# A minibinder interface, one side chain at a time

The target was the low molecular weight phosphotyrosine protein phosphatase from Pseudovibrio.

Target sequence: MTMANILFVCVDNSFLSLIAEAYLNKTSMGELRAFSGGPLPREDMPALTKKVLFKNGMEEAGLHPKAWTIFSLPQAPQPDFVISLQPSSLLDKQPIWPGRAAKLNWHICIDDNMPRNIKEATDAFRKIKESIDLALSSKVFSGDSLSWRAAC

Starting minibinder: SFKKLLKDLIKAVEEKFKVKVDEEKAIKFIEESEKSEELEERLKALGPKQAEYGIFDILNYHGFSIPQ

A model of the two together, with the target as the first chain:
Amino acid sequence: MTMANILFVCVDNSFLSLIAEAYLNKTSMGELRAFSGGPLPREDMPALTKKVLFKNGMEEAGLHPKAWTIFSLPQAPQPDFVISLQPSSLLDKQPIWPGRAAKLNWHICIDDNMPRNIKEATDAFRKIKESIDLALSSKVFSGDSLSWRAAC
Amino acid sequence: SFKKLLKDLIKAVEEKFKVKVDEEKAIKFIEESEKSEELEERLKALGPKQAEYGIFDILNYHGFSIPQ
Repeated sequence: MTMANILFVCVDNSFLSLIAEAYLNKTSMGELRAFSGGPLPREDMPALTKKVLFKNGMEEAGLHPKAWTIFSLPQAPQPDFVISLQPSSLLDKQPIWPGRAAKLNWHICIDDNMPRNIKEATDAFRKIKESIDLALSSKVFSGDSLSWRAAC
Repeated sequence: SFKKLLKDLIKAVEEKFKVKVDEEKAIKFIEESEKSEELEERLKALGPKQAEYGIFDILNYHGFSIPQ
């Protein structure tokens, strides 16, 4: 069994990608390892992100907005998949990833806007959860490329 | 020195992320790793806050940090 490293990216790494990291690590039960980052990381995790983590049983410990260039450091976890969660062109100029990561684009949000309230944040989390659950059930992150092609 | 930089970063990581790090093993791992000099330059280029996050992710991934 090969553990895959999954890097979720959004522009400021303050909600979508942090929530995706937390949820994947919780639900995959150690078969996969998720991380997150972005090109323009926020100073701190917003209160709204913390609220969504808490409401959904996810720990905020170890989560923080981060520069995606951290994952090009020599000793850093090497991504096998890099998943863009926003359509922003700022996510097109990714660092050169060690290990020739597969790049995926998920359509979680139509624009680059942060959720503005708990209702929007809850809707965004639902979409993240559904996308991750589908990816896991479809074995997108496994070595079975035939399963991936069938889901397309 | 690089060792002093690592010790300072590890202390910051322990405080910020509420973890205990096996400092001696962590520093040994990093110093004995390939491209340890490149890591030093890359950590300096990140700036202190992001270097703390980078060190945390490295140590946590490799099993050198324990939640408190």

All structures and binding changes here were computed predictions, and none was checked by measurement.

## Facing the target from G62 to P77

With F56H applied in the first step, predicted binding was reduced. In the binder's helix 4, phenylalanine had rested against target G62, which histidine only grazed. Glycine leaves its backbone exposed, and a large nonpolar ring probably covered that surface better than a smaller, polar one. F56 stayed.

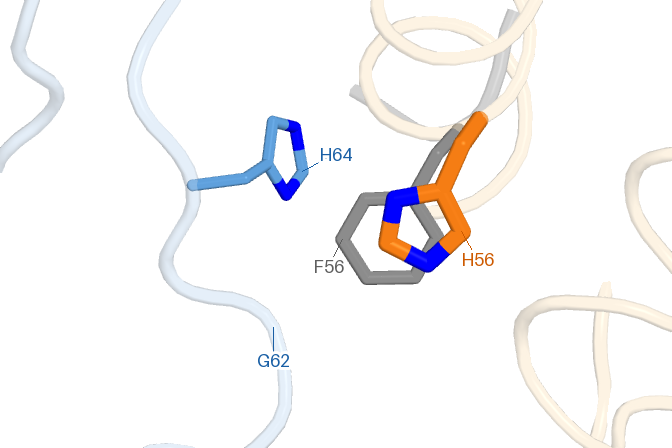
F56H beside target G62 and H64, with the old side chain in gray, the new one in orange and target residues in blue. In every panel, a dashed line is a polar contact in that particular model; the description keeps to bonds found in a majority of the models.

The K35R variant looked like a better binder than the start in the predictions, and became the best design so far. Lysine and arginine both leaned on target P74 from this binder loop, so the contacts did not explain the gain. Arginine's flat guanidinium group may have suited the proline ring better.

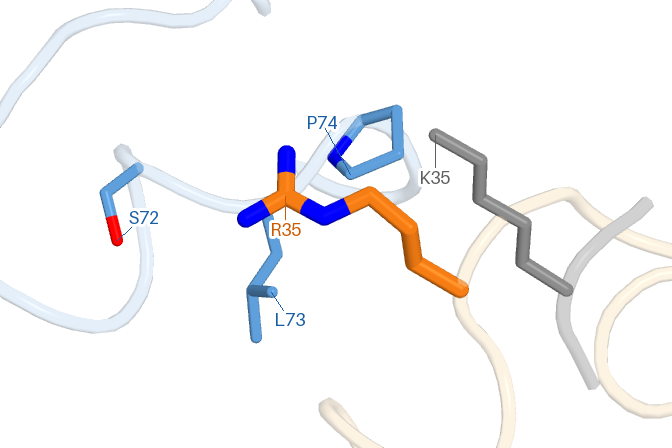
K35R with target S72, L73 and P74.

R42Q, in helix 3, rendered the binder less potent in the model and was dropped. Arginine had touched target T69 and L73 while hydrogen bonding to S72 and the T69 backbone. Glutamine lost the S72 bond but bonded to T69 and the I70 backbone, and binder R35 picked up the S72 backbone. The new hydrogen bonds apparently did not make up for a shorter, neutral, polar side chain.

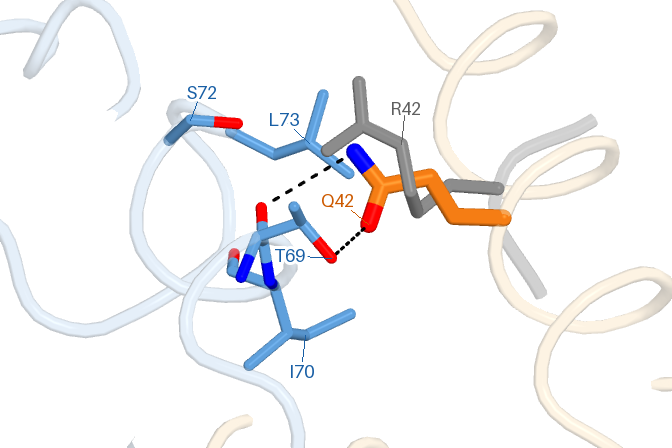
R42Q among target T69, I70, S72 and L73.

With Y61K applied in helix 4, computed binding fell sharply, so tyrosine stayed. It had hydrogen bonded to target N5 and lain against N5, R33, F35 and P77. Lysine kept P77, touched A76 and bonded to the P74 and A76 backbones, but left the target's strand residues behind. A thin, flexible chain was probably a poor substitute for a ring spanning strands and loop.

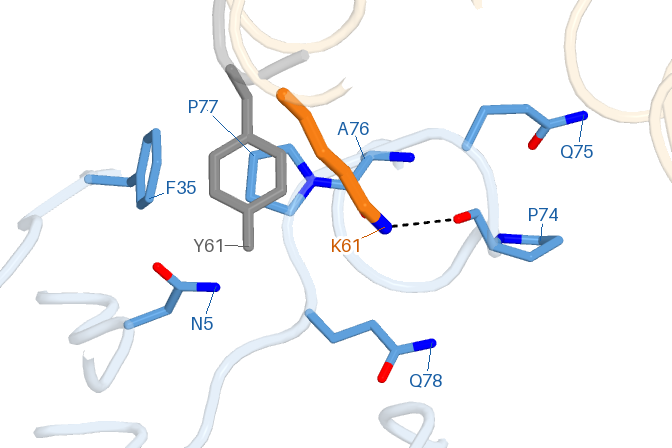
Y61K with target N5, F35 and the stretch from P74 to Q78.

## Helix 3 and the far end of helix 4

The L43V variant was predicted to be a far worse binder than the best design so far and was discarded. This helix 3 leucine had only brushed target I70, and valine made no lasting target contact. So small a loss hardly explained the drop. Leucine may have supported the binder's own fold, and beta-branched valine is generally less comfortable in a helix.

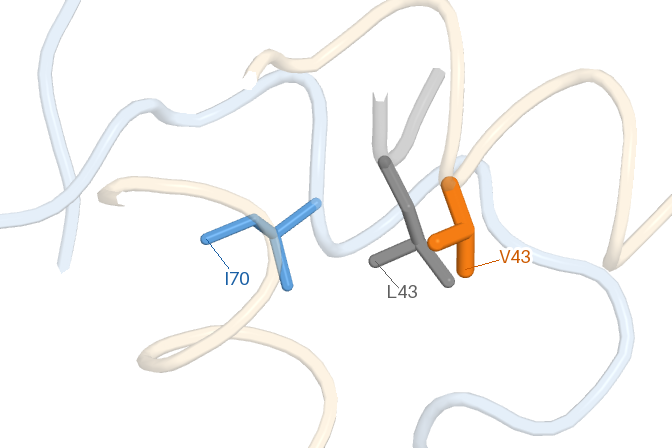
L43V near target I70.

L39N, also in helix 3, weakened modelled binding and was not kept. Leucine had nestled against target L73 and Q75, whereas asparagine touched P74 and hydrogen bonded to Q75. Nearby, binder S33 and E34 lost contacts with Q75 while binder F29 gained them. Trading nonpolar cover of L73 for a polar group probably cost more than it returned.

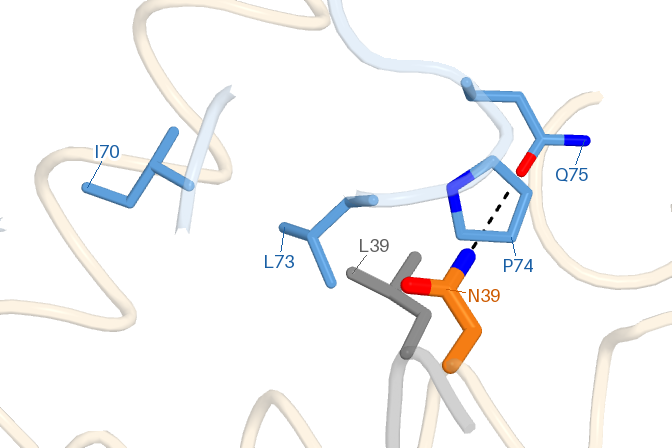
L39N with target I70, L73, P74 and Q75.

With Y61H applied, binding was expected to be greatly reduced, and tyrosine again stayed. Histidine held on to target P77 but lost N5, R33 and F35, including the hydrogen bond to N5. Lysine had lost the same partners, which suggested that this position needed enough reach and surface to engage the strands. Neither swap separated the value of tyrosine's ring from that of its hydroxyl.

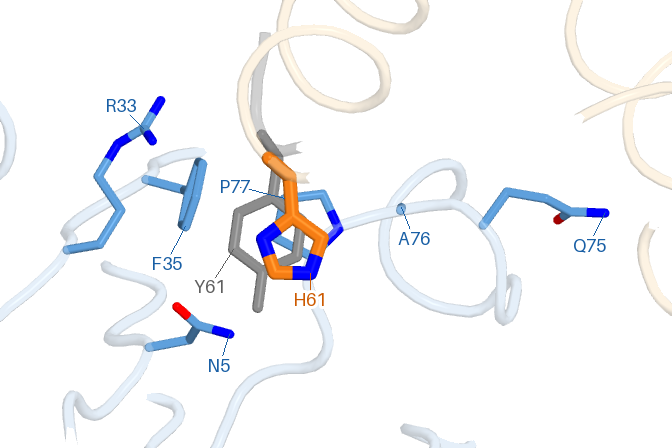
Y61H with target N5, R33, F35 and Q75 to P77.

The L46V variant looked weaker than the best design so far in the predictions and was set aside. From helix 3, leucine had made glancing contact with target A67, T69 and I70, while valine skimmed only A67. Those contacts were light, so as at binder position 43, valine's poorer fit to a helix may have mattered alongside its shorter reach.

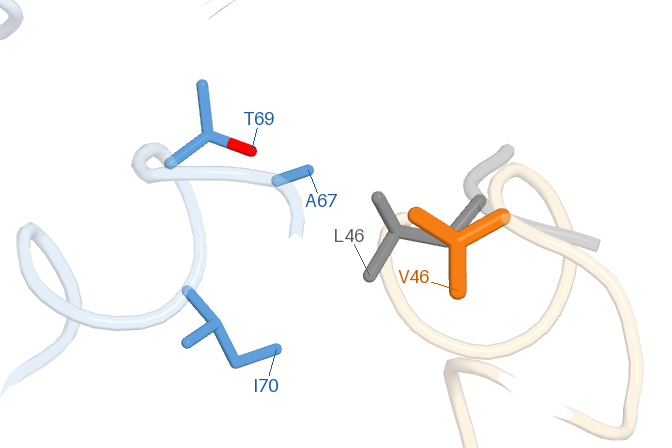
L46V beside target A67, T69 and I70.

## The start of helix 4 and the binder's loop

K49R lowered the binder's predicted potency, so lysine was retained. From helix 4, it had formed salt bridges with target E43 and D44. Arginine kept the D44 bridge but exchanged the one to E43 for a hydrogen bond to that residue's backbone. The charge was unchanged, so lysine's compact tip probably fitted this acidic patch better.

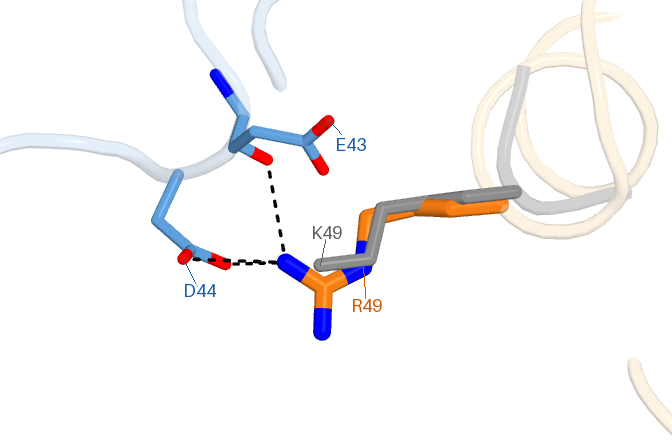
K49R with target E43 and D44.

With E34Y applied in the binder's loop, modelled binding was reduced, and the swap was dropped. Glutamate had made a backbone hydrogen bond to target Q75, whereas tyrosine only skirted P74 and Q75. Binder S33 also stopped resting against Q75. A side chain can affect a backbone bond by shifting the loop, which the bulky ring may have done.

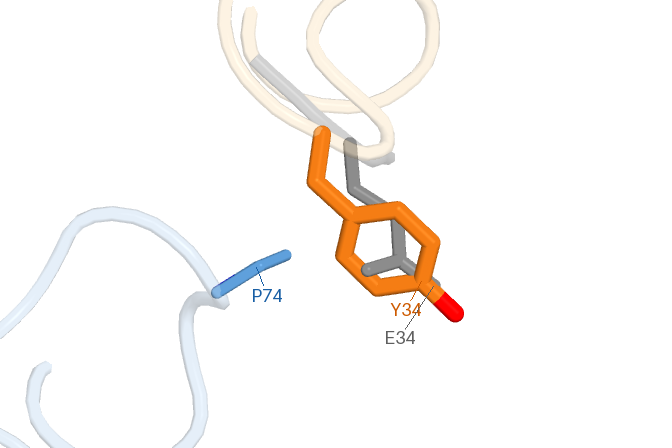
E34Y near target P74.

The Y53L variant was predicted to bind neither better nor worse than the best design so far, which kept its tyrosine. Either side chain lay against target H64 and K66 from helix 4. This position seemed to need mainly nonpolar bulk, with no clear requirement for a ring or hydroxyl.

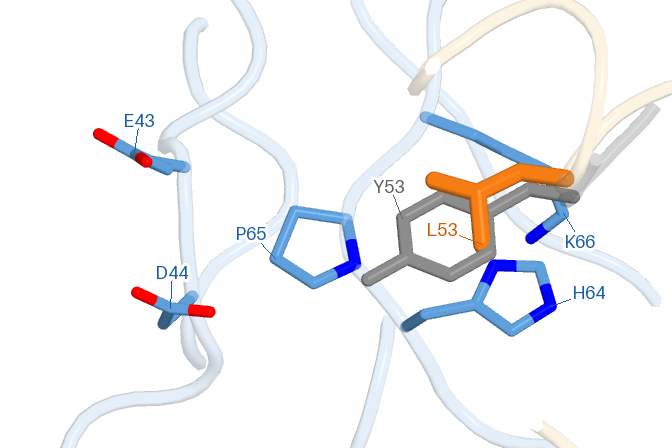
Y53L with target E43, D44, H64, P65 and K66.

## Along the target from T69 to A76

R42Y rendered the binder far less potent by computation and was rejected. Tyrosine pressed against target T69, I70 and L73 but made none of arginine's hydrogen bonds to T69 and S72. Binder Q50 also lost its contact with target K66. Beyond the missing bonds, a broad, rigid ring may have been hard to seat where a flexible chain had fitted.

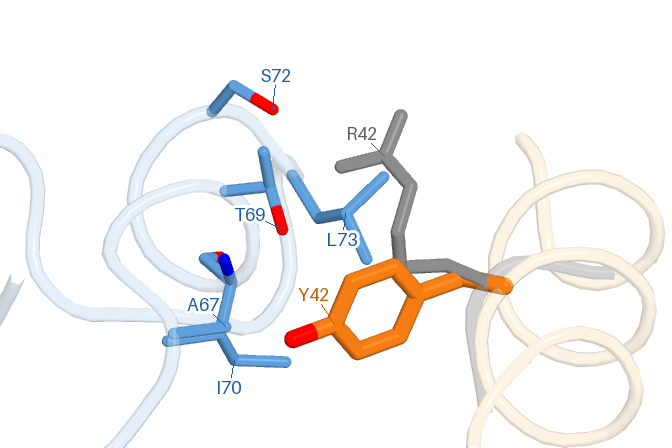
R42Y among target A67, T69, I70, S72 and L73.

With H62S applied in helix 4, predicted binding dropped steeply, so histidine stayed. It had hydrogen bonded to the backbone of target Q75, while serine had no persistent partner on the target. Binder S33 lost its hydrogen bond to Q75 as well. Serine can form such bonds, but was probably too short to span this gap.

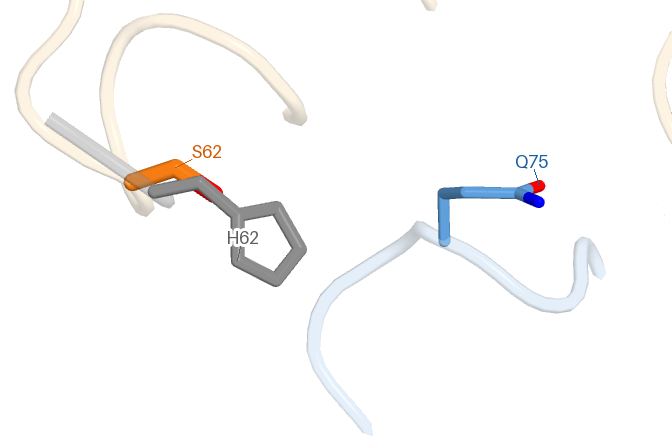
H62S beside target Q75.

The R35M variant looked like a worse binder than the best design so far in the model, and arginine was carried on. Methionine still lay against target P74 and even added a backbone hydrogen bond to Q75, so contacts again offered no explanation. Since arginine outdid both lysine and methionine, neither positive charge nor a long chain alone seemed to account for its advantage.

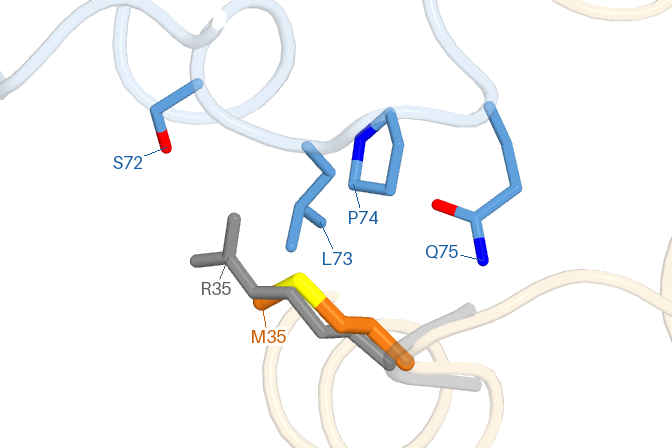
R35M with target S72, L73, P74 and Q75.

I58A made expected binding much weaker and was discarded. In helix 4, isoleucine had sat against target Q75 and A76, whereas alanine scarcely reached them or P77. Binder S33 also lost its hydrogen bond to Q75, and binder R42 let go of target T69. Alanine suits helices well, so missing nonpolar volume was the likelier cause.

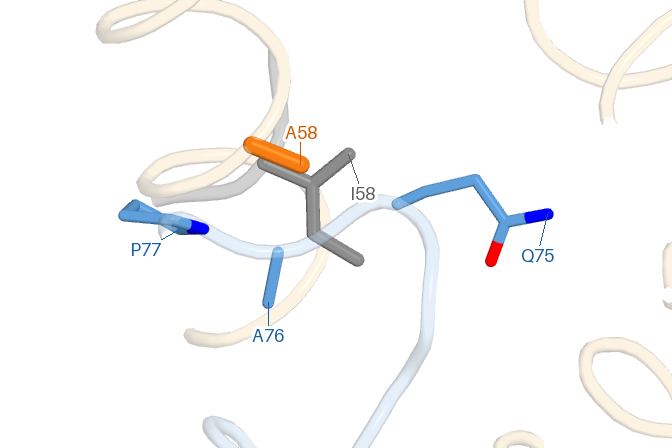
I58A with target Q75, A76 and P77.

## Helices 3 and 4 around the target's T69–S72 helix

With D57I applied in helix 4, predicted binding was greatly enhanced, and this design, still carrying K35R, became the best design so far. Aspartate had touched target K66 without forming a salt bridge. Isoleucine kept that contact and also reached target F71 and P77. Elsewhere, binder E38 moved from target L73 to P74, and binder R42 gained a bond to the S72 backbone. The gain probably came from covering nonpolar rings while removing a charge that was costly to bury.

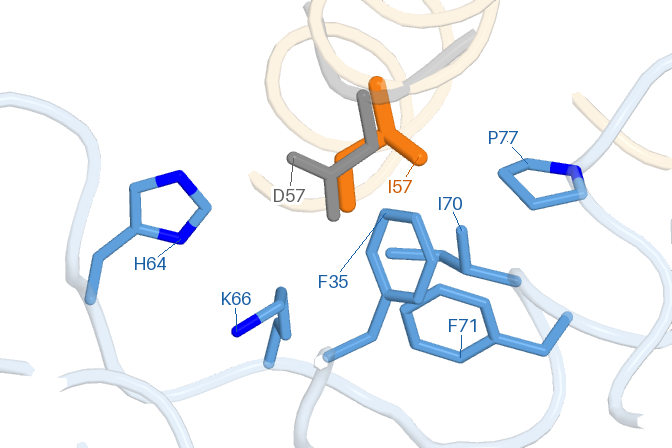
D57I among target F35, H64, K66, I70, F71 and P77.

The R42V variant was computed to bind worse than this new best design and was dropped. Valine kept contact with target L73 but lost arginine's hydrogen bonds to S72 and gained no new partner. Contacts from binder E38, Q50 and Y53 also thinned. Valine was probably too short to replace the polar bonds with useful nonpolar surface.

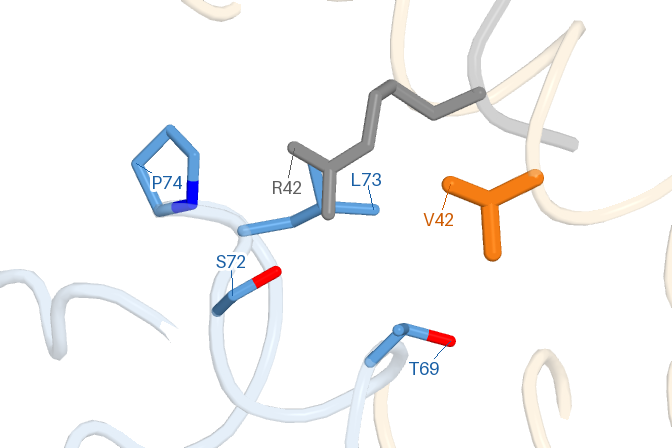
R42V with target T69, S72, L73 and P74.

P48E left the binder neither more nor less potent in the predictions and was not adopted. Neither proline nor glutamate held a contact with the target from this spot in helix 4, consistent with a position outside the interface.

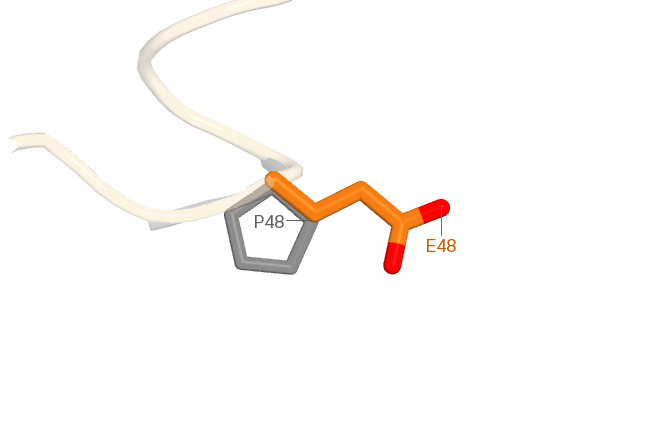
P48E, with no target residue close enough to be drawn.

With R42L applied, modelled binding was about maintained, and the best design so far kept arginine. Leucine gave up the hydrogen bonds to target S72 but lay against T69, I70 and L73. Binder L46 gained contact with I70, while binder K49 lost its bonds to target E43. Nonpolar contact apparently could stand in for arginine's bonds if the shape fitted: valine may have been too short, tyrosine too bulky and glutamine too polar, although the latter two were tried before D57I.

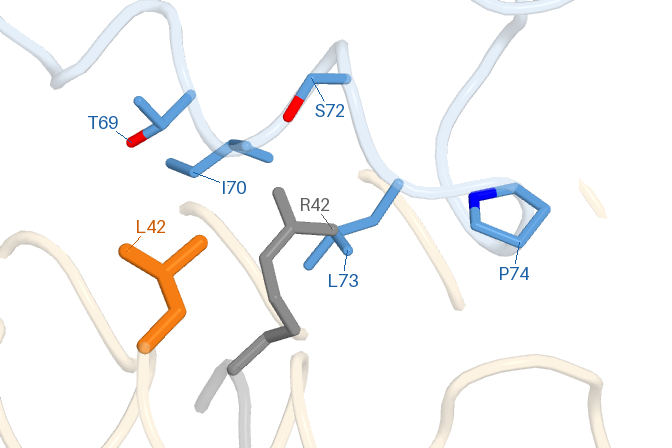
R42L among target T69, I70, S72, L73 and P74.

## The whole interface

The best design overall was K35R/D57I, predicted to bind far better than the start and with a confidently modelled interface.

Final sequence: SFKKLLKDLIKAVEEKFKVKVDEEKAIKFIEESERSEELEERLKALGPKQAEYGIFIILNYHGFSIPQ

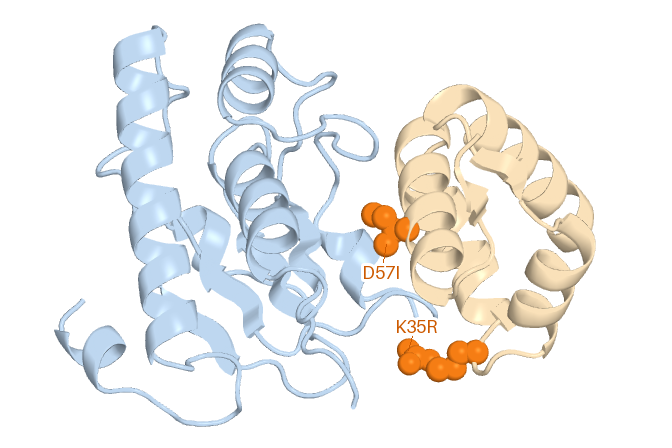
The final complex, with the target in pale blue, the binder in pale orange and the K35R/D57I side chains as orange spheres.

The predictions favored a binder whose helix 4 carried much of the interface. That meant a nonpolar side chain such as isoleucine at 57 against target F71 and P77, and similar bulk at 58 against Q75 and A76. It also meant tyrosine at 61 to reach target N5, R33 and F35, and histidine at 62 to bond to the Q75 backbone.

Around that center, they favored binder K49 at target E43 and D44, binder F56, and binder R35 beside target P74. Leucine was preferred at binder positions 39, 43 and 46. Binder position 42 accepted arginine or leucine, 53 tyrosine or leucine, and 48 proline or glutamate.

The predictions argued most strongly against shrinking binder positions 43, 58 or 62, replacing Y61 with lysine or histidine, putting tyrosine at 42, or leaving aspartate at 57. They also disfavored valine at 42 or 46, tyrosine at 34, and the polar replacements tried at 39, 42 and 56. Overall, they favored well-fitted nonpolar cover of the target from F71 to P77, with the hydrogen bonds to its N5 and Q75 left intact.